The target is the PRC-barrel domain containing protein from Streptosporangium.

Target sequence: MTVENLWTYRAGVFEDESLSVIGFDVETTDGVIGTVDEESNVAGDSFVVADVGFLSFGKRVLLPAAAVTRIDPHARSVHFSLGKEEIEGAPEFDENTYRSPAYRARLDDHYGRLPVA

Starting nanobody, numbered sequentially along the chain: QVQLVESGGGMVQPGGSLRLSCAASGFIFSIRNMSWVRRAPGKGPEWVSTIFVNRGATNYADSVKGRFTISRDNAKNTLYLQMNSLKPEDTALYYCAAKVLGEREAHWGQGTQVTVSS

Co-folded model of the target and the binder:
Amino acid sequence: MTVENLWTYRAGVFEDESLSVIGFDVETTDGVIGTVDEESNVAGDSFVVADVGFLSFGKRVLLPAAAVTRIDPHARSVHFSLGKEEIEGAPEFDENTYRSPAYRARLDDHYGRLPVA
Amino acid sequence: QVQLVESGGGMVQPGGSLRLSCAASGFIFSIRNMSWVRRAPGKGPEWVSTIFVNRGATNYADSVKGRFTISRDNAKNTLYLQMNSLKPEDTALYYCAAKVLGEREAHWGQGTQVTVSS
Repeated sequence: MTVENLWTYRAGVFEDESLSVIGFDVETTDGVIGTVDEESNVAGDSFVVADVGFLSFGKRVLLPAAAVTRIDPHARSVHFSLGKEEIEGAPEFDENTYRSPAYRARLDDHYGRLPVA
Repeated sequence: QVQLVESGGGMVQPGGSLRLSCAASGFIFSIRNMSWVRRAPGKGPEWVSTIFVNRGATNYADSVKGRFTISRDNAKNTLYLQMNSLKPEDTALYYCAAKVLGEREAHWGQGTQVTVSS
């Protein structure tokens, strides 16, 4: 998986473009660790912003679309291939600077090449 | 105005049990994730447990897993922490916390003291 694939949902994961996942649980390999606070469904720049503040107070993190393995509307959960250590270590989301090239380079370095399911 | 009031703390012997309560007001309780956090003397805050709204999923710090149980009663706007098999290391000021929709900071109560004396 390449860096440019990081920001694109896997095929079949997000079938209904009108579905919003804001408020859904962030389900990881370590269980539920947070809640989706914001989302982007822009082609080539898709992600969610997760509020994981109970693990590290005040922390929000940007999670790449490519890490999503399943969206479950009944359970209201977004399932990620990431564990809580990878998410806790992620560069903190800042609504004023998250578009900067420096921040995006840190995201690319942190998430690197994610496994393709 | 968001208010969180913890109660149920006290002094207990090692191996004993306590049940903490957190009465919540000023927000819609049933749609909010709720957490317990503790602060031992001379230490920074340590996350204890969270109960999530969508499915009632729960998660615990490793240090309390199997001994503590978080629960909530949405009809009473009350969060609970059942603490069993208490150890001296559990001595701390226990807070409940909520993050209200659209706010950047969590809300905290004043805490309830738990002292486990050996």

All structures and binding outcomes described here are computed predictions, not measurements.

What happens with F52V, N54W and R55Y in the binder's CDR2? In the starting design, our first reference, F52 rests on target V32, I33 and G34. N54 hydrogen-bonds to target D25, R76 and the G23 backbone, while R55 forms salt bridges with target D25 and E27.

Prediction: Predicted binding is much weaker, and the candidate has no reliable docking position. Removing an aromatic ring and a polar network together probably leaves the loop unanchored.

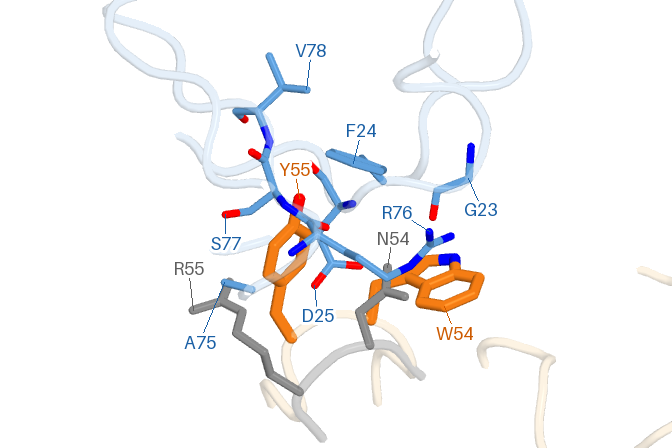
Binder substitutions N54W and R55Y are overlaid on the reference pose, with old side chains gray, new ones orange, and target residues including G23, D25 and R76 blue. These views use one predicted model apiece and draw its polar contacts as dashes; the description keeps to bonds found in a majority of the models.

What about N54I with R104K? Binder N54 makes those same hydrogen bonds, and R104, in CDR3, pairs with target E95 while lying near the like-charged target R60.

Prediction: Predicted affinity is far lower, with no dependable placement. Since lysine keeps the positive charge, suspicion falls on isoleucine, whose side chain cannot hydrogen-bond.

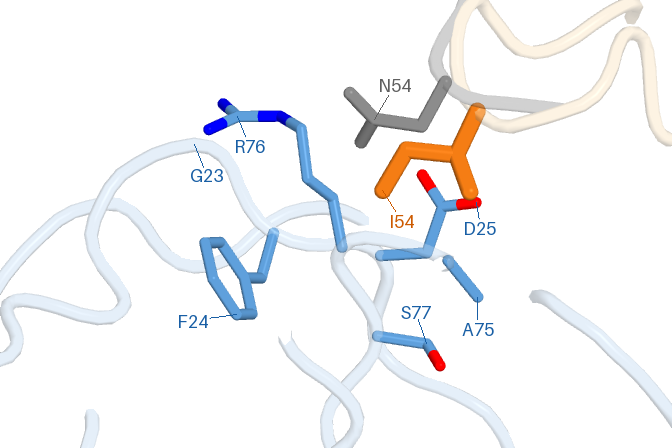
N54I is overlaid on the reference pose beside target G23, D25 and R76.

How does the polar substitution N54Q fare alongside F52V? The original asparagine bonds to target G23, D25 and R76, and the ring covers target V32 to G34.

Prediction: This candidate comes out far behind in the prediction and cannot be placed with confidence. Glutamine may be too long for the network, valine too small for the strand, or both.

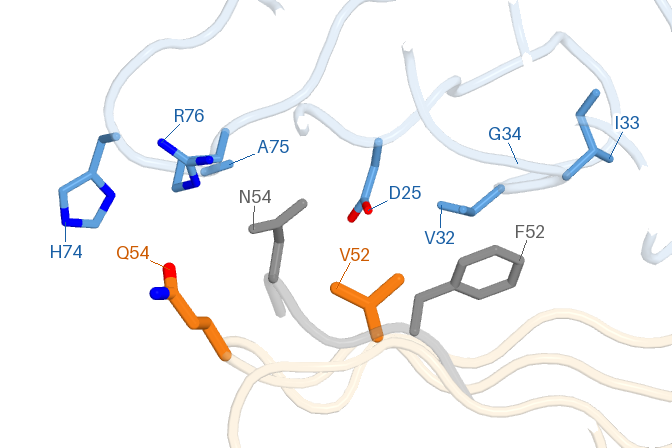
F52V and N54Q appear with target D25, V32, I33, G34 and R76.

Suppose CDR3 takes K99A and R104W: what follows? Binder K99 makes a salt bridge with target D51, and R104 sits by target R60 and E95.

Prediction: Predicted binding is weaker. The binder shifts, W104 leans on target R60, and A99 only grazes target D51. The new packing seems not to repay the lost salt bridges.

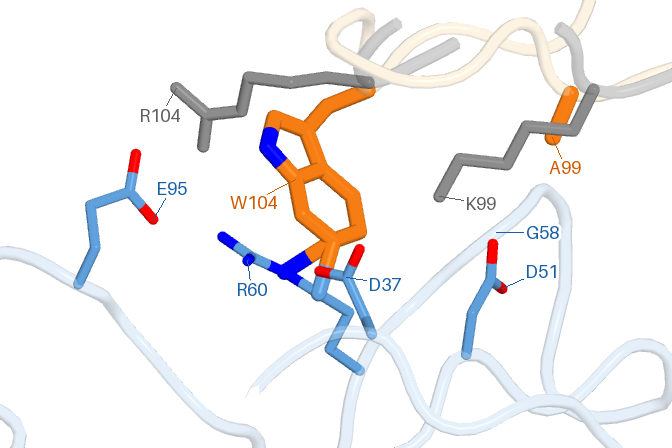
K99A and R104W are shown with target D37, D51, R60 and E95.

What do R55K and N59L do? Binder R55 pairs with target D25 and E27 and touches A75, while binder N59 hydrogen-bonds to the target V32 backbone.

Prediction: The pair is predicted to be harmful. K55 keeps only the E27 bridge, and L59 meets target I33 and F54. The binder also moves, parting N54 from target R76, so the cost may be partly indirect.

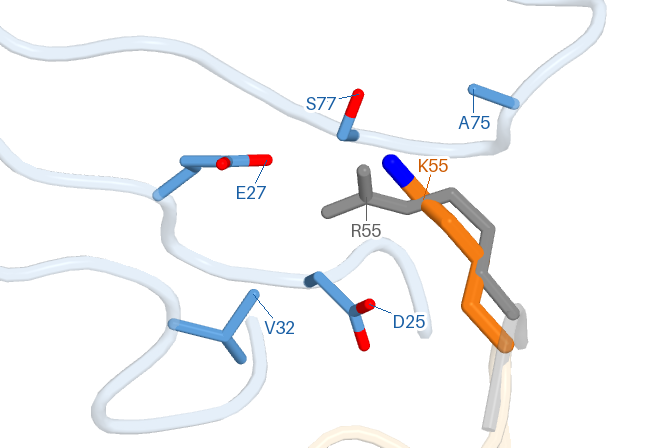
R55K is shown near target D25, E27 and A75.

How do I28T in CDR1 and V53W in CDR2 compare with the reference? Neither original residue touches the target consistently.

Prediction: Predicted affinity is lower. T28 makes no lasting contact and W53 just brushes target R76, but the binder shifts and N54 loses its bonds to target G23 and R76, gaining one to the A75 backbone. The bulky tryptophan plausibly displaces its neighbour.

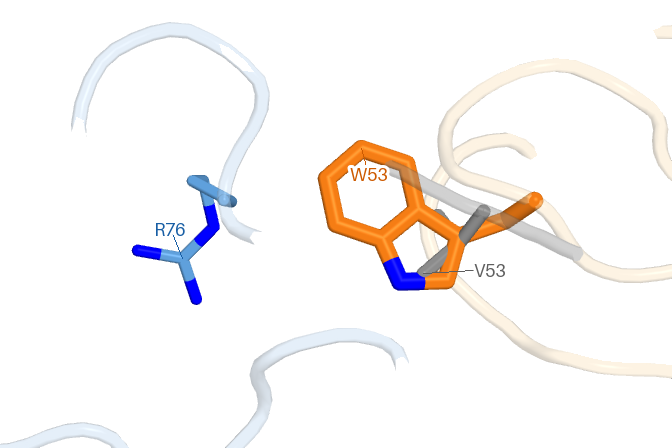
V53W is shown with target R76.

What comes of A57T with N59V? Binder A57 touches target V32, and N59 bonds to that residue's backbone.

Prediction: Predicted binding is about the same, so the starting design remains the reference. T57 still touches V32, V59 reaches target F54, and binder F52 loses target I33. New hydrophobic contact may offset the losses.

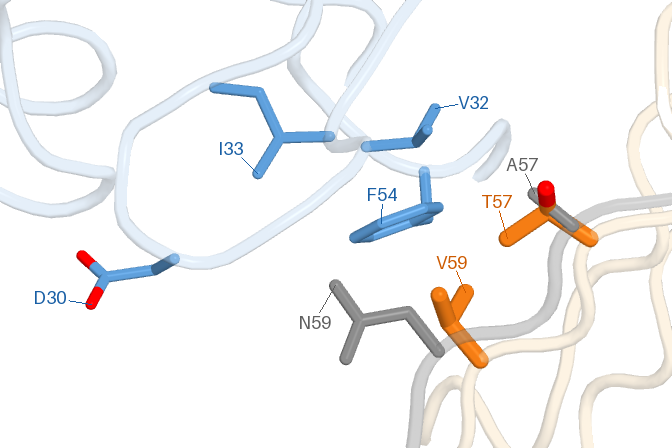
A57T and N59V appear with target D30, V32, I33 and F54.

Where do S35V, F52L and R55I leave us? Binder S35 has no stable contact, F52 covers target V32 to G34, and R55 pairs with target D25 and E27.

Prediction: The set is predicted to be very harmful, and no convincing complex emerges. Every candidate lacking F52 so far shares this fate, suggesting that a flat ring suits the strand around target G34, though F52 never changes alone.

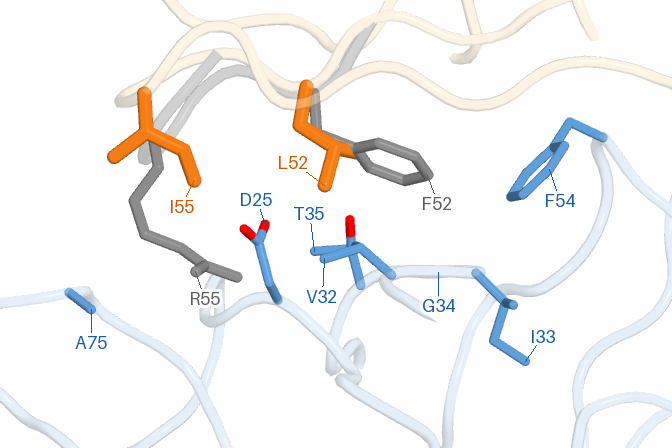
F52L and R55I are overlaid on the reference pose near target D25, V32, I33 and G34.

What would you expect from R32L in CDR1 and A106Y in CDR3? Neither old side chain has a steady partner on the target.

Prediction: Predicted affinity is higher, and this candidate becomes the reference. Y106 lies against target F57, binder K99 gains a salt bridge to target D37, and L32 has no regular contact. Added aromatic packing and charge pairing could explain the gain.

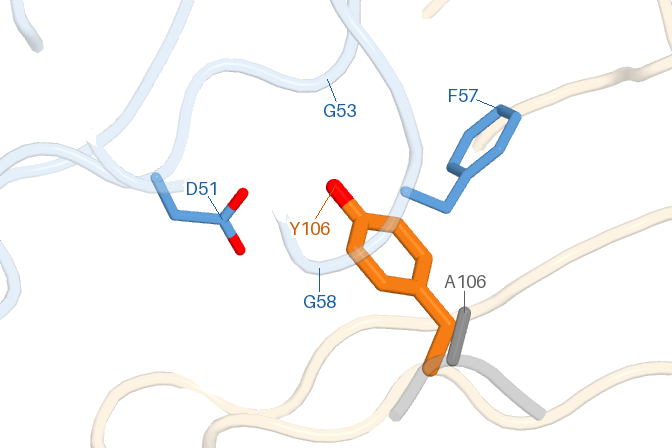
A106Y is shown among target D51, G53, F57 and G58.

How does I28T fare when paired with E105P in CDR3? Neither binder position holds a persistent target contact.

Prediction: The candidate comes out ahead in the prediction, and both substitutions join the reference. Neither new residue engages the target, yet binder L101 now meets target G23, and Y106 meets target D51. Proline may favorably restrict the loop, but the contacts do not establish why.

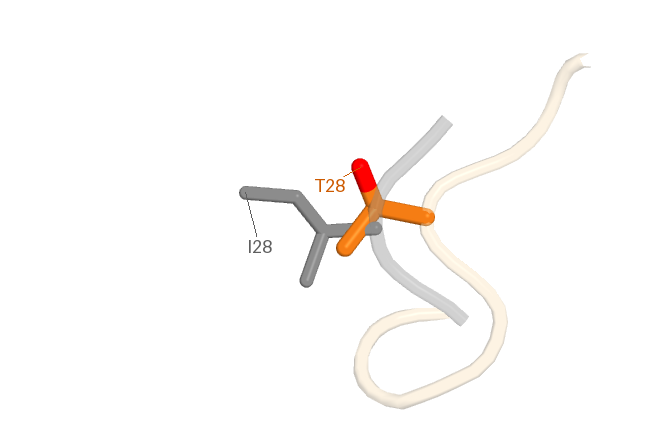
I28T is shown with no target residue near enough to draw.

What about A57V with Y106L? Binder A57 touches target V32. Y106 now lies against target D51, G53 and F54, hydrogen-bonding to D51 and the G53 backbone.

Prediction: Predicted binding is much weaker. V57 stays on V32, whereas L106 contacts only target F57. Leucine has neither ring nor hydroxyl, which probably accounts for much of the loss.

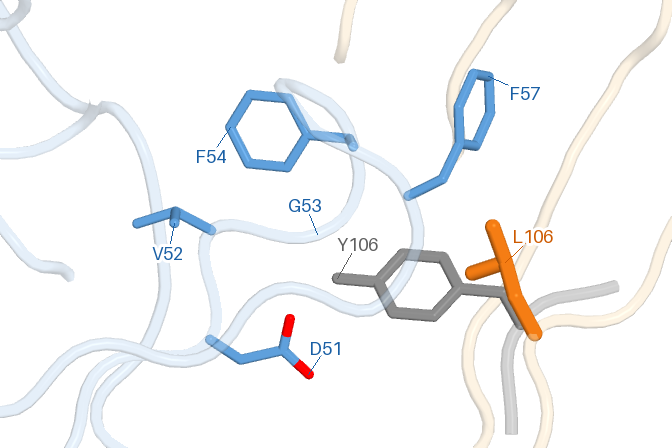
Y106L appears with target D51, G53, F54 and F57.

What is the effect of N33T, M34F and N59W? In the reference, binder N33 rests on target F54, M34 skims it, and N59 bonds to the backbones of target D30 and V32.

Prediction: Predicted affinity is essentially unchanged, and the reference stands. W59 spreads over target D30, G31, V32 and F54, keeping the V32 bond, while T33 and F34 make little or no contact. Packing lost by binder L101 and Y106 may cancel the gain.

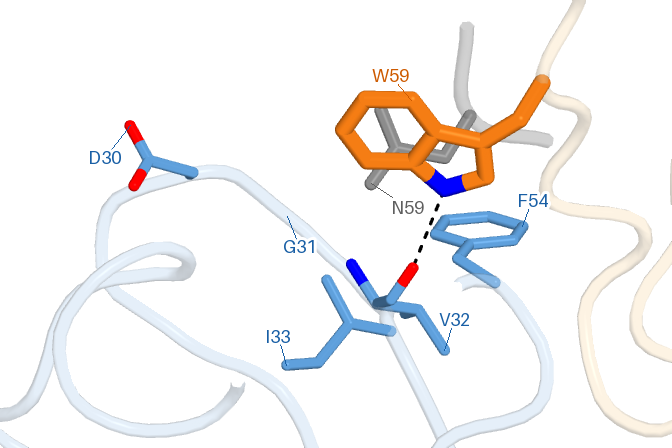
N59W is shown with target D30, G31, V32 and F54.

And S35W with N59S? Binder S35 now touches target F54, and N59 holds the target backbone at D30 and V32.

Prediction: This pair falls behind in the prediction. W35 meets target F57, S59 hardly reaches V32, and binder W47 and T50 lose target L55 and F54, respectively. Tryptophan may crowd this patch, and serine may be too short for the backbone bonds.

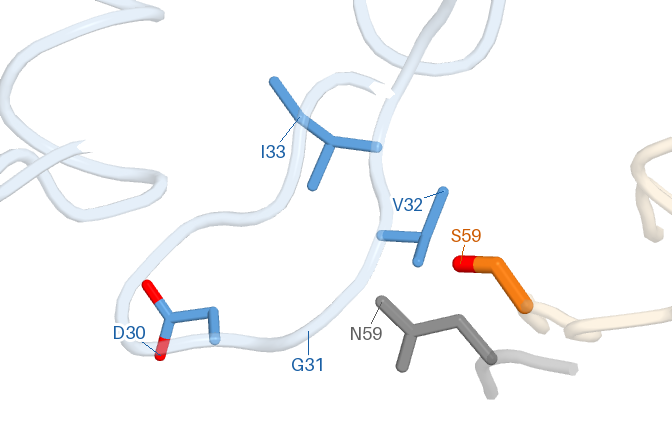
N59S appears beside target D30, G31, V32 and I33.

What follows from F52N and Y106A? Binder F52 spans target V32 to T35, and Y106 engages target D51, G53 and F54.

Prediction: Predicted affinity is far lower, with no trustworthy binding geometry. Losing both rings likely removes support from separate parts of the site at once.

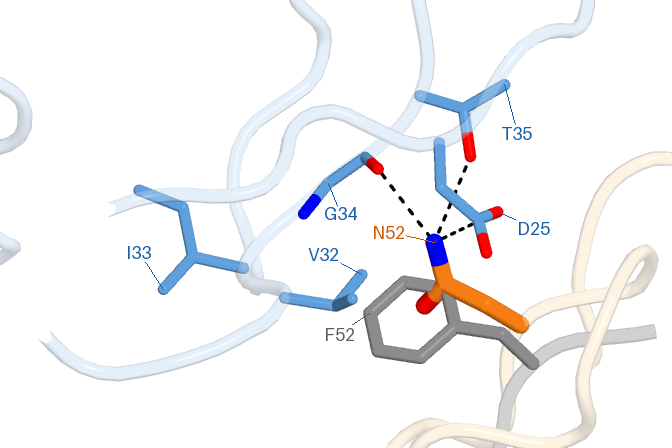
F52N is shown with target V32, I33, G34 and T35.

How do F29S, N33A and R55Q fare? Binder F29 has no consistent contact, N33 touches target F54, and R55 now forms a salt bridge only with target E27.

Prediction: Predicted binding is stronger, making this candidate the reference. S29 has no steady partner, A33 stays on F54, and Q55 rests on target A75. Binder L32 gains target G23 and T35, and Y106 adds a bond to the target F54 backbone. The E27 bridge appears dispensable here, and a closer fit elsewhere may explain the gain, though no single substitution can claim it.

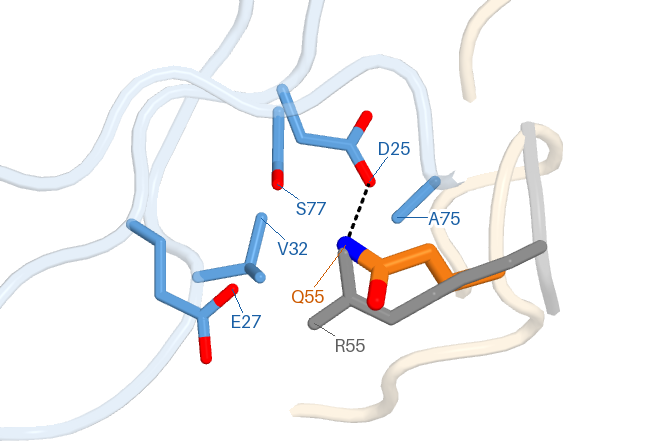
R55Q appears with target D25, E27 and A75.

What happens with L32R, A33F and Y106A? Binder L32 touches target G23 and T35, A33 touches target F54, and Y106 bonds to target D51, G53 and F54.

Prediction: The combination is predicted to be harmful, and the binder shifts. R32 keeps leucine's contacts but approaches the positive target R76, F33 covers target T35, D51, G53 and F57, and A106 touches only F57. Charge repulsion and lost hydrogen bonds, both tyrosine's and that from binder N54 to R76, probably outweigh the new packing.

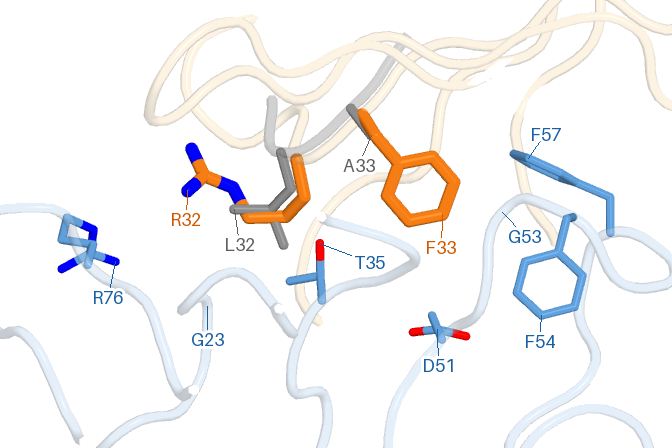
L32R and A33F are shown with target G23, T35, D51, F57 and R76.

The best design carries I28T, F29S, R32L, N33A, R55Q, E105P and A106Y. Its predicted binding is much stronger than the starting design's, and its interface is modelled with confidence.

Final sequence: QVQLVESGGGMVQPGGSLRLSCAASGFTSSILAMSWVRRAPGKGPEWVSTIFVNQGATNYADSVKGRFTISRDNAKNTLYLQMNSLKPEDTALYYCAAKVLGERPYHWGQGTQVTVSS

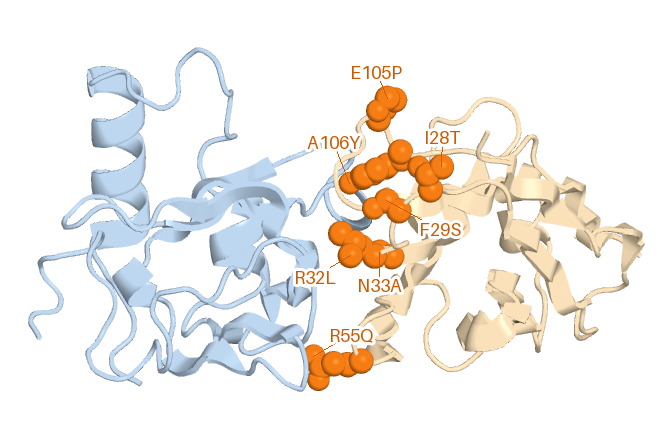
The whole final complex shows the target in pale blue and the binder in pale orange, with side chains that differ from the start as orange spheres.

What, then, does this target want from a binder? Since substitutions come in groups, individual roles are inferred. The predictions favor a flat aromatic ring at binder position 52 over target V32 to T35, and asparagine at 54 bonding to target G23, D25 and R76. In CDR3 they favor lysine at 99 pairing with target D37 and D51, and tyrosine at 106 packing and bonding at target D51, G53 and F54, perhaps helped by proline at 105.

Around these anchors, they favor leucine at binder position 32, small residues at 33 and 35, and W47 against target F54 and L55. Neutral glutamine serves at binder position 55, while 59 accepts valine or tryptophan without a net gain over asparagine. They disfavor replacing the anchors, adding bulky rings at binder positions 33, 35 or 53, and putting positive charge at 32, near target R76.